# Fitting a minibinder to a site of arginines and hydrophobic patches

How can a small protein cover exposed hydrophobic side chains while also accommodating the charged groups between them? That is the problem posed by this site on an AbiEii/AbiGii family nucleotidyl transferase from Nonomuraea, where leucines and isoleucines lie among arginines and aspartates. Nothing here has been made or assayed: all structures and binding effects are computed.

Target sequence: MRIPAWHAQAIEDVVPFLNRHGLLLVGGYSMQAHGIVDRPSVDLDFAYTGGEPCLRMAALLADEYRAHGYSAAVSAGLLVSRLRIEAPWFPEGEVLEVDVLQRPAHTLDLAGAPIEVEIRPGSRVRTVSHEDAIGQKMIAVLSRFEPRDYLDVYGAAGSHTYEELEALGLARMKDRDPDGVLDLFASIRLPRAADMLVDDLAPYGVAEERVVELRKWIAAWRDDLTRRLGDGSGR

Starting binder, with 75 residues and three helices: MSETMKKLIEIDDLFNRIYDKLEYDEEYTLDDLFEEIDKIKKIVDELDDDDGEDADLYKKMFRFNVKFIKDLLGL

Computed backbone of the complex, before any changes:
């Protein structure tokens, strides 16, 4: 994994707390641990399905970090409760953001039970299953435009068809019209993504050749989905 | 790029700014959110239905983004 030692330490120090409270590693480091992506991450993401309010869970986690010699400040937006943590052993001036994400029941284990993964030799953390990690990313891909999300799901291209990726996202988007979701994806998201610039992925150190390959894969997805939507009863 | 596609991207970017505020803006309230959704609705309502092939895309985009936001917030 591409994980700085001070990020790995911040996970390891709180693993007993994560396990007691049912918090699972999600986001970029979860996808790296599954071998889906090979890009740097700048923050930690932990998700849970329990009834404890998200701000309260973040405050408890902040107390756990303080007990390990970190300083921690808690803040909350409408969707995310966040810690900003610092420690004397962090590189000078560095602050680590830790996001705490409350999720509806059964949305973190829809495809399989949580598993343990190694973040570095001898260091293990609980995370969502491989297919649940892809499915969570596919919700974002189907719902908004973010170039990094396409880079991340491209890591699953060797093992999944376009239809399988779509199904993983749609299974987690109940009460949505799946044909309507896919119509917007084909008409707006995929054409926009097929035109992404190398600079849209510059923060992740992606070679220009890989951006070209990604764009070709996305353009083929657009053409395949457009054809499938035109062949179906929905035209 | 067509004018329809340019307008759709502009609407999509307005929703992307809402998603960023929902995640990162500690002062962003539900009242602020609904005000911004109402502004986007006015933009969508003012767009002409220029042909039948593109007729519903603005409204579909609006409805799916509003539904997604509400689902994220548990509303």
């Amino acid at each position: 994994m591409r994980i700085p030692a001070w990020h790995a330490q911040a996970i390891e120090d709180v693993v007993p707390f994560l396990n007691r409270h049912g918090l699972l590693l999600v986001g970029g480091y979860s996808m790296q641990a599954h071998g889906i992506v090979d890009r740097p991450s700048v923050d930690l993401d932990f998700a849970y399905t329990g009834g404890e309010p998200c701000l309260r869970m973040a405050a408890l986690l902040a107390d756990e970090y303080r007990a390990h010699g970190y300083s921690a400040a808690v803040s909350a937006g409408l969707l995310v409760s966040r810690l900003r943590i610092e420690a004397p052993w962090f590189p000078e001036g560095e602050v680590l953001e830790v996001d705490v994400l409350q999720r509806p029941a059964h949305t973190l284990d829809l495809a399989g039970a949580p598993i343990e993964v190694e973040i570095r030799p001898g260091s293990r953390v609980r995370t969502v299953s491989h297919e649940d990690a892809i499915g969570q990313k596919m919700i974002a891909v189907l719902s908004r435009f973010e170039p990094r999300d396409y880079l991340d799901v491209y890591g699953a291209a060797g093992s999944h068809t376009y239809e399988e990726l779509e199904a993983l996202g749609l299974a987690r988007m109940k009460d949505r019209d799946p044909d309507g979701v896919l119509d917007l994806f084909a008409s707006i998201r995929l054409p926009r993504a097929a035109d992404m610039l190398v600079d849209d992925l510059a923060p992740y150190g992606v070679a220009e050749e890989r951006v070209v390959e990604l764009r070709k894969w996305i353009a083929a997805w657009r053409d395949d989905l457009t054809r499938r939507l035109g062949d179906g009863s929905g035209r | 790029m067509s004018e329809t596609m340019k307008k759709l991207i502009e609407i999509d970017d307005l929703f992307n700014r809402i998603y960023d505020k929902l995640e990162y803006d500690e002062e962003y309230t539900l009242d602020d959110l609904f005000e911004e959704i109402d502004k986007i609705k006015k933009i969508v309502d003012e767009l002409d239905d220029d042909d039948g092939e593109d007729a519903d895309l603005y409204k579909k985009m609006f409805r799916f983004n509003v539904k997604f936001i509400k689902d994220l917030l548990g509303l």

Each mutant is built from and compared with the reference, the best design so far.

## The strand and loop around Val80

M5E/E26R/F68M changes binder Met5, which rests on target Ile188; Glu26, which hydrogen-bonds to target Ser75; and Phe68, which lies against target Ser143 and Arg176. Predicted affinity falls sharply. Arg26 keeps the hydrogen bond, but Glu5 finds no lasting partner, Met68 trades Arg176 for Met173, and binder Asp71 loses its salt bridge to Arg176. Either lost hydrophobic cover or the lost salt bridge could be responsible.

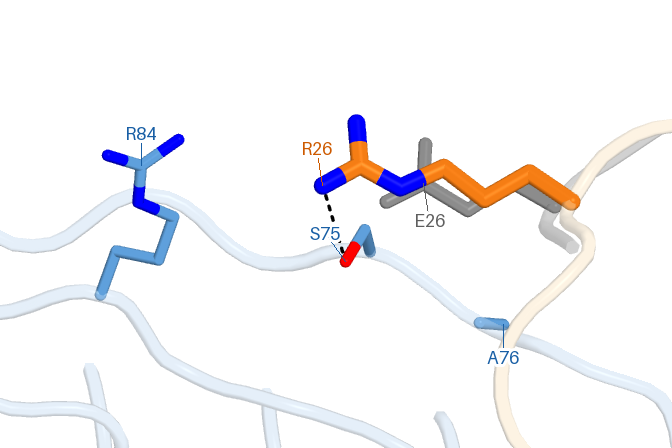
E26R near target Ser75, Ala76 and Arg84, with the old side chain gray, the new one orange and target residues blue. The close-ups each come from a single predicted structure, whose polar contacts are dashed; the text counts only contacts that most of the models share.

E23K reverses the charge of a glutamate that touches target Val80 and forms a salt bridge with Arg144. Predicted affinity rises, and this mutant becomes the reference. Lys23 lies against target Leu79 and Val80, while binder Tyr24 gains contact with Val80 and a hydrogen bond to Arg82. These gains apparently outweigh placing a positive charge near Arg144.

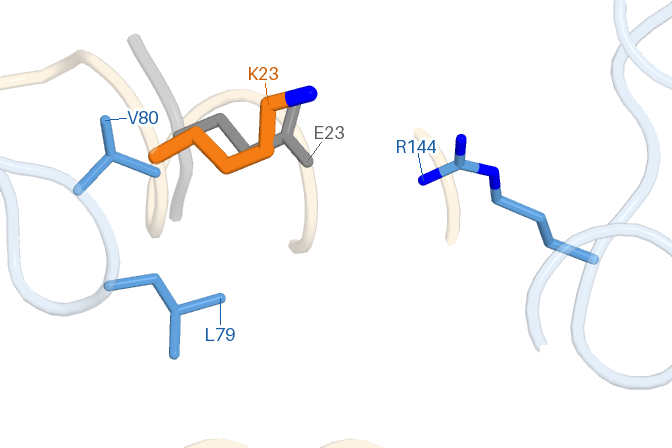
E23K beside target Leu79, Val80 and Arg144.

## The faces around Ile188 and Arg176

I9N/M61L alters Ile9, which leans on target Arg192, and Met61, which covers target Ile188. Predicted affinity rises again, so both mutations carry forward. Each new side chain keeps its partner, and binder Asp12 even loses a salt bridge to Arg192, leaving the gain without an obvious explanation in the contacts.

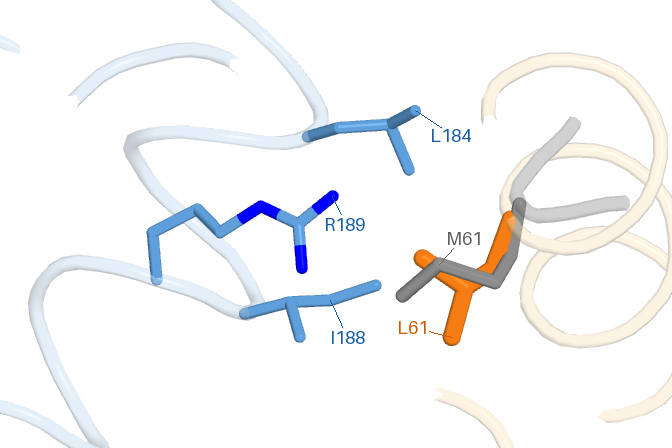
M61L with target Leu184, Ile188 and Arg189.

L57K replaces a leucine that only grazes target Ser187. Predicted affinity hardly moves, and the reference stands. Lys57 makes no persistent contact, which suggests a peripheral position.

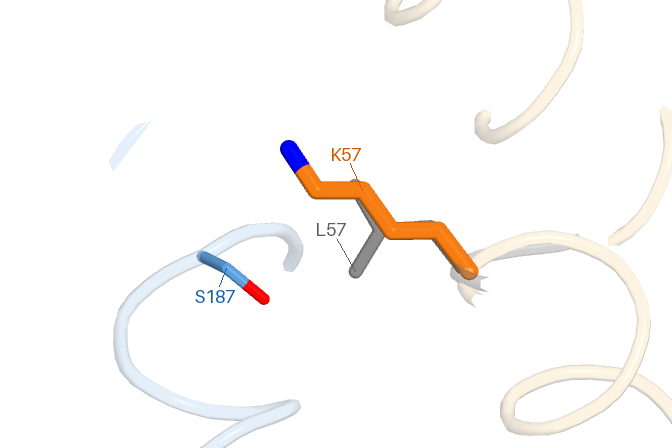
L57K near target Ser187.

F68H swaps the ring lying on target Ser143 and Arg176 for a smaller, polar one. With predicted affinity about level, the mutation is not kept. His68 retains both partners and hydrogen-bonds to Arg176, perhaps offsetting binder Tyr19's lost contacts with Leu79 and Arg144.

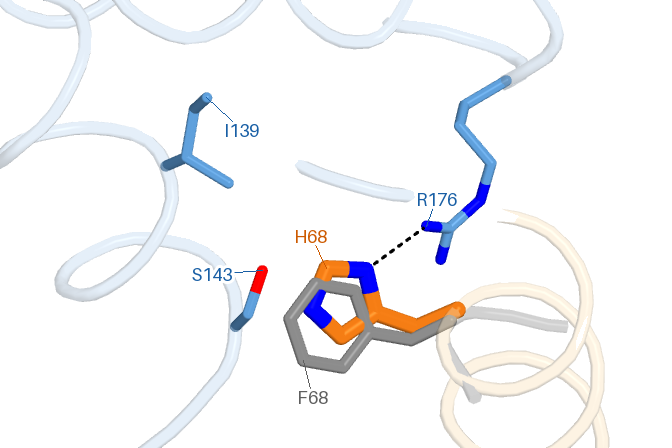
F68H among target Ile139, Ser143 and Arg176.

N9D/L22W/F68Y changes Asn9 beside target Arg192, Phe68 on Ser143 and Arg176, and Leu22, which both nestles against target Leu78 and Leu79 and pairs with their backbone. Predicted affinity falls steeply. No reliable binding mode emerges. Tryptophan might crowd the backbone pairing, but the other mutations cannot be excluded.

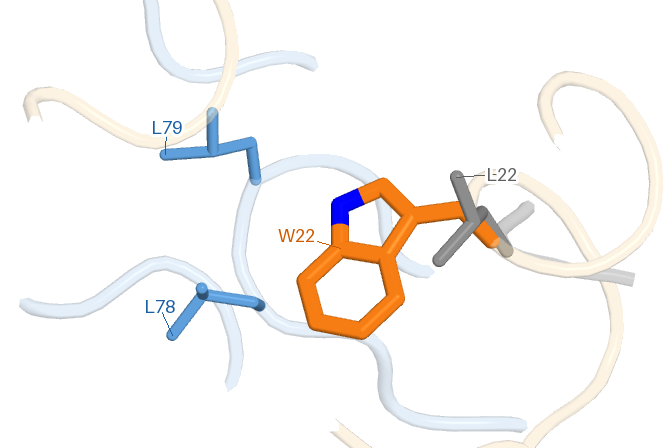
L22W at target Leu78 and Leu79.

## Arg189 and the neighboring loops

D12E/N16D/N65R changes Asp12, salt-bridged to target Arg189; Asn16, hydrogen-bonded to the backbone of target Phe145; and Asn65, which brushes target Ser143 and Arg189. Predicted affinity rises, making this the new reference. The longer Glu12 keeps the salt bridge and adds packing against Phe145 and Arg189, while Asp16 preserves the hydrogen bond. Arg65, despite the nearby charge of Arg189, reaches the Ser143 backbone and lies along Arg144. Binder Phe68 now also touches Ile139. Longer side chains may fill this region better, though no single mutation can be credited.

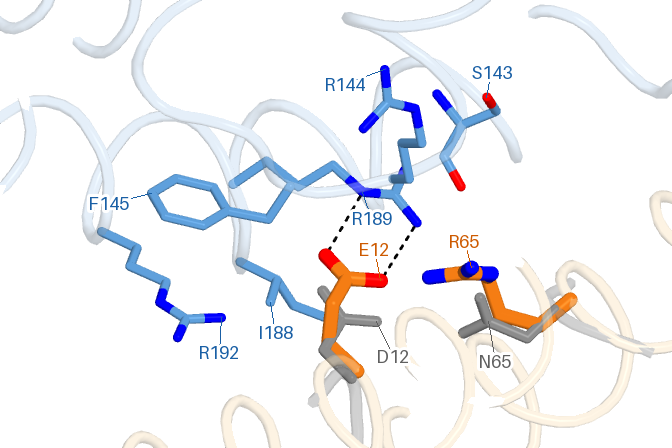
D12E and N65R with target Ser143, Arg144, Phe145 and Arg189.

E12R reverses the charge of the glutamate that meets target Phe145 and Arg189. The fall in predicted affinity is large, and the binder has no dependable placement. An arginine here probably replaces attraction to Arg189 with repulsion.

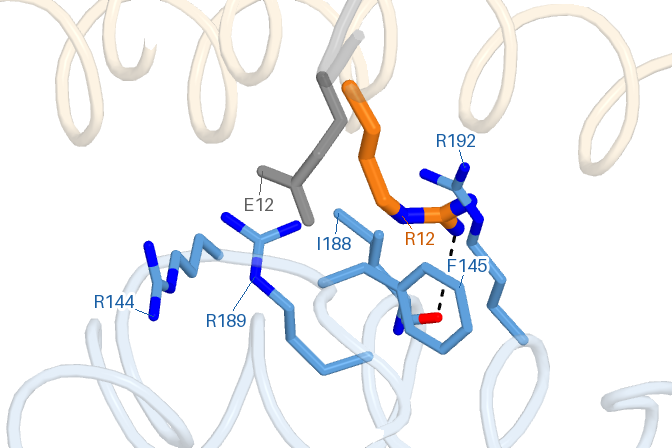
E12R facing target Phe145, Arg189 and Arg192.

L22Y/E26Q/K60W replaces Leu22 at target Leu78 and Leu79, Glu26 against Ser75, and Lys60, which forms a salt bridge with target Asp183. Predicted affinity falls far, again without a well-defined complex. Tryptophan cannot make that salt bridge, and a ring at position 22 may be too bulky, but the effects are not separable.

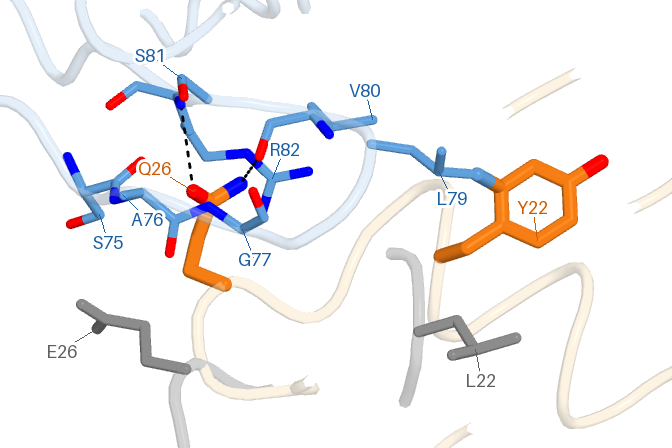
L22Y and E26Q near target Ser75, Leu79 and Val80.

## The binder's second and third helices and their surroundings

D54S/L57K/F68H changes Asp54, which has no stable target contact; Leu57, at the fringe of target Asp183, Leu184 and Ser187; and Phe68, now seated among target Ile139, Ser143, Met173 and Arg176. A large fall in predicted affinity follows. Ser54 stays unengaged and Lys57 gains a salt bridge to Asp183, but His68 holds only Arg176, and binder Glu12 loses its packing. The new salt bridge seems a poor exchange for these losses.

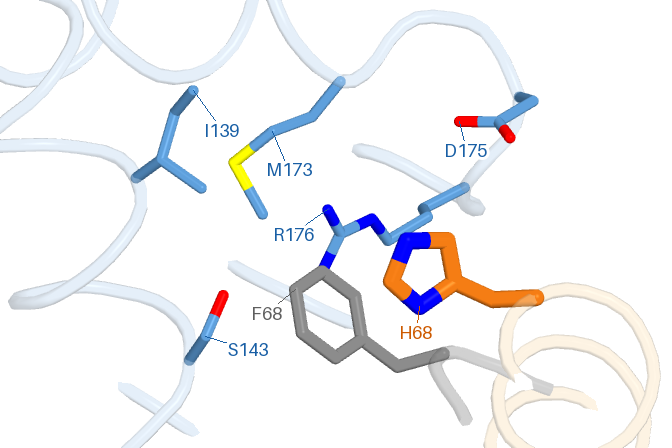
F68H with target Ile139, Ser143, Met173 and Arg176.

L57K/F68H makes the same changes to the fringe leucine and the seated phenylalanine, leaving Asp54 alone. Predicted affinity again falls sharply. Lys57 has no lasting partner, His68 touches only Arg176, and Glu12 again loses packing. Each mutation was neutral by itself in the earlier reference. They may interact, or Phe68 may matter more now that it reaches Ile139 and Met173.

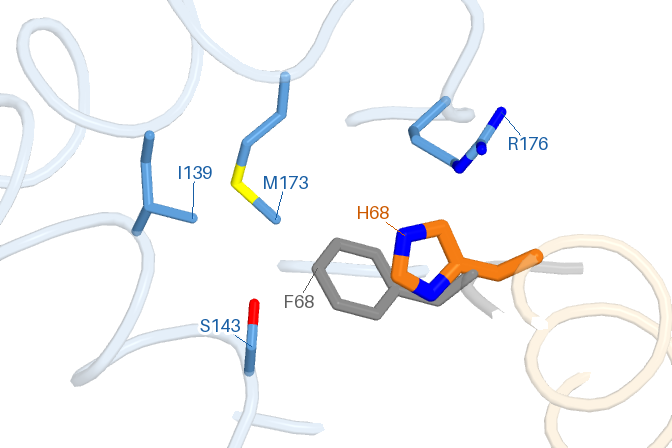
F68H beside target Ile139, Ser143, Met173 and Arg176.

D32S removes a helix 2 charge that has no regular contact with the target. Predicted affinity is essentially unchanged, so the reference stays. Ser32 also sits clear of the target, which probably explains the indifference.

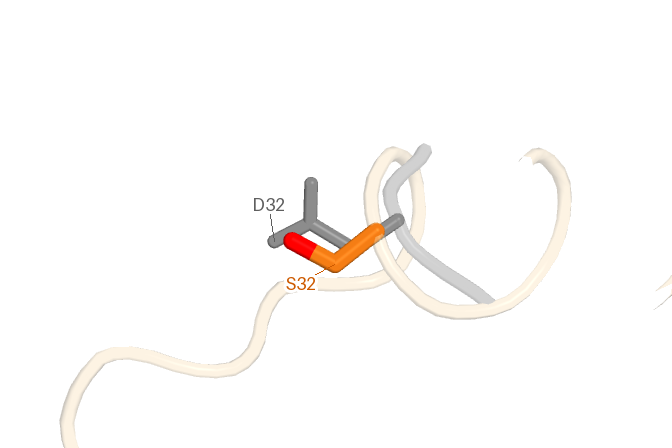
D32S, with no target residue near enough to be drawn.

E46K/K67N/F68H alters Glu46, away from the interface; Lys67, which touches target Asp175; and Phe68 in its seat by Ile139 and Met173. Predicted affinity falls heavily. Neither Lys46 nor Asn67 engages the target, His68 only skims Ser143, and binder Asp16 loses its hydrogen bond to Phe145. The loosening appears to spread beyond the mutated positions.

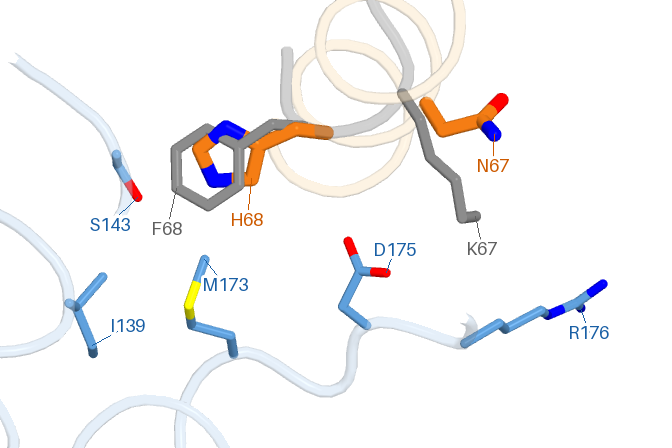
F68H and K67N near target Ser143, Met173, Asp175 and Arg176.

M5Q/F68H replaces Met5 on target Ile188 along with the same phenylalanine. Predicted affinity falls, though less steeply. Gln5 hydrogen-bonds to the Ile188 backbone, and His68 keeps only Arg176. Reduced hydrophobic contact is a plausible cause, at either position.

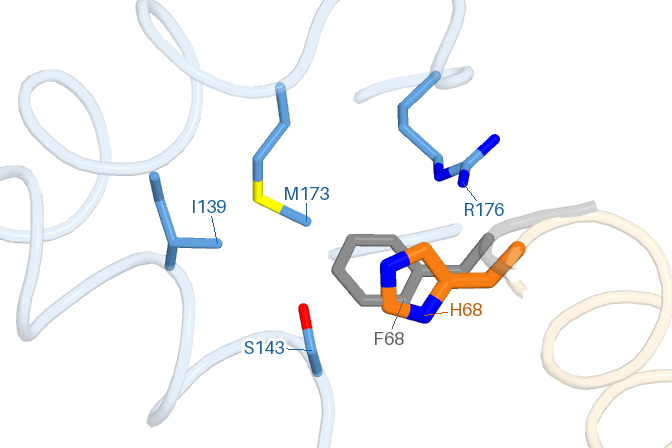
F68H amid target Ile139, Ser143, Met173 and Arg176.

D13Y/R65D/F68Y changes Asp13, salt-bridged to target Arg192; Arg65, which contacts target Ser143 and Arg144; and Phe68 once more. There is a steep fall in predicted affinity, with no trustworthy arrangement to inspect. Tyr13 cannot form the salt bridge, Asp65 lacks arginine's reach, and Tyr68 adds a hydroxyl near hydrophobic residues. Any of these could contribute.

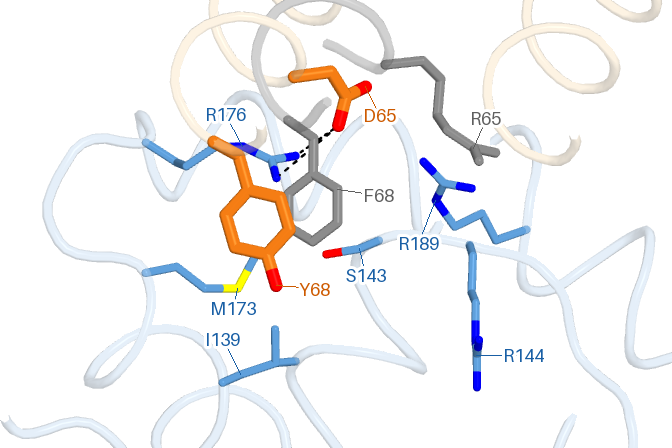
F68Y and R65D with target Ile139, Ser143, Arg144, Arg176 and Arg189.

L22M/L61M/F64N changes Leu22 at target Leu78 and Leu79, Leu61 on Ile188, and Phe64, which spans target Ser143, Met173, Val181 and Leu184. Predicted affinity falls a long way. Both methionines preserve the old contacts, whereas Asn64 keeps only Leu184 and adds a hydrogen bond to Arg189. Losing the ring is the likeliest cause, although it is not isolated.

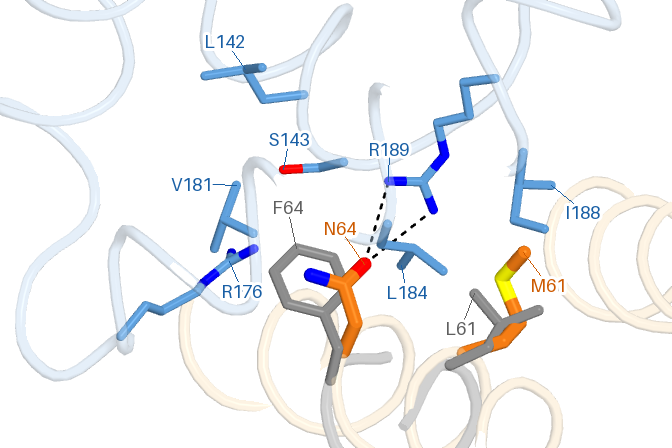
F64N and L61M near target Ser143, Val181, Leu184, Ile188 and Arg189.

## The whole interface

The best design carries I9N/D12E/N16D/E23K/M61L/N65R. Its predicted affinity is far above that of the starting binder, and its interface is modelled with confidence.

Final sequence: MSETMKKLNEIEDLFDRIYDKLKYDEEYTLDDLFEEIDKIKKIVDELDDDDGEDADLYKKLFRFRVKFIKDLLGL

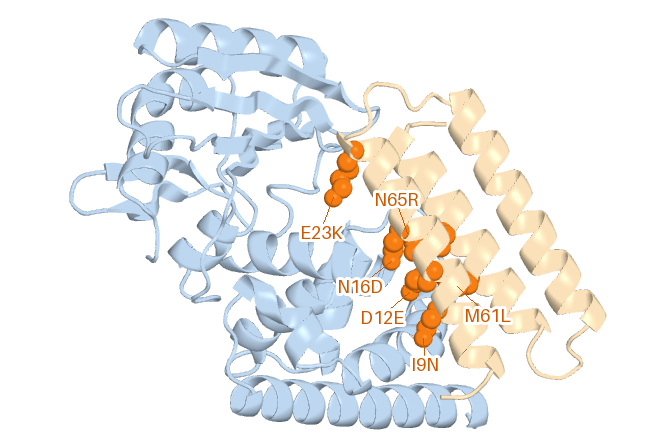
The final complex, with the target pale blue, the binder pale orange and the side chains that differ from the start as orange spheres.

The predictions favor hydrophobic cover over the target's nonpolar patches: binder Phe64 and Phe68 across the region of Ile139, Met173, Val181 and Leu184, and Met5, Leu8 and Leu61 on Ile188. At the target's Leu78 to Arg82 stretch, they favor Leu22 with its backbone pairing, followed by Lys23 and Tyr24.

Around these patches, the favored design places acids at binder positions 12, 13 and 71, facing target Arg189, Arg192 and Arg176, and Lys60 opposite Asp183. Asp16 and Arg65 hydrogen-bond to the target backbone at Phe145 and Ser143.

The clearest thing to avoid is arginine at position 12. Rings at 22 and polar replacements at 64 or 68 are also suspect, though that evidence comes from combined mutations. In these models, a new hydrogen bond or salt bridge seldom repays lost packing.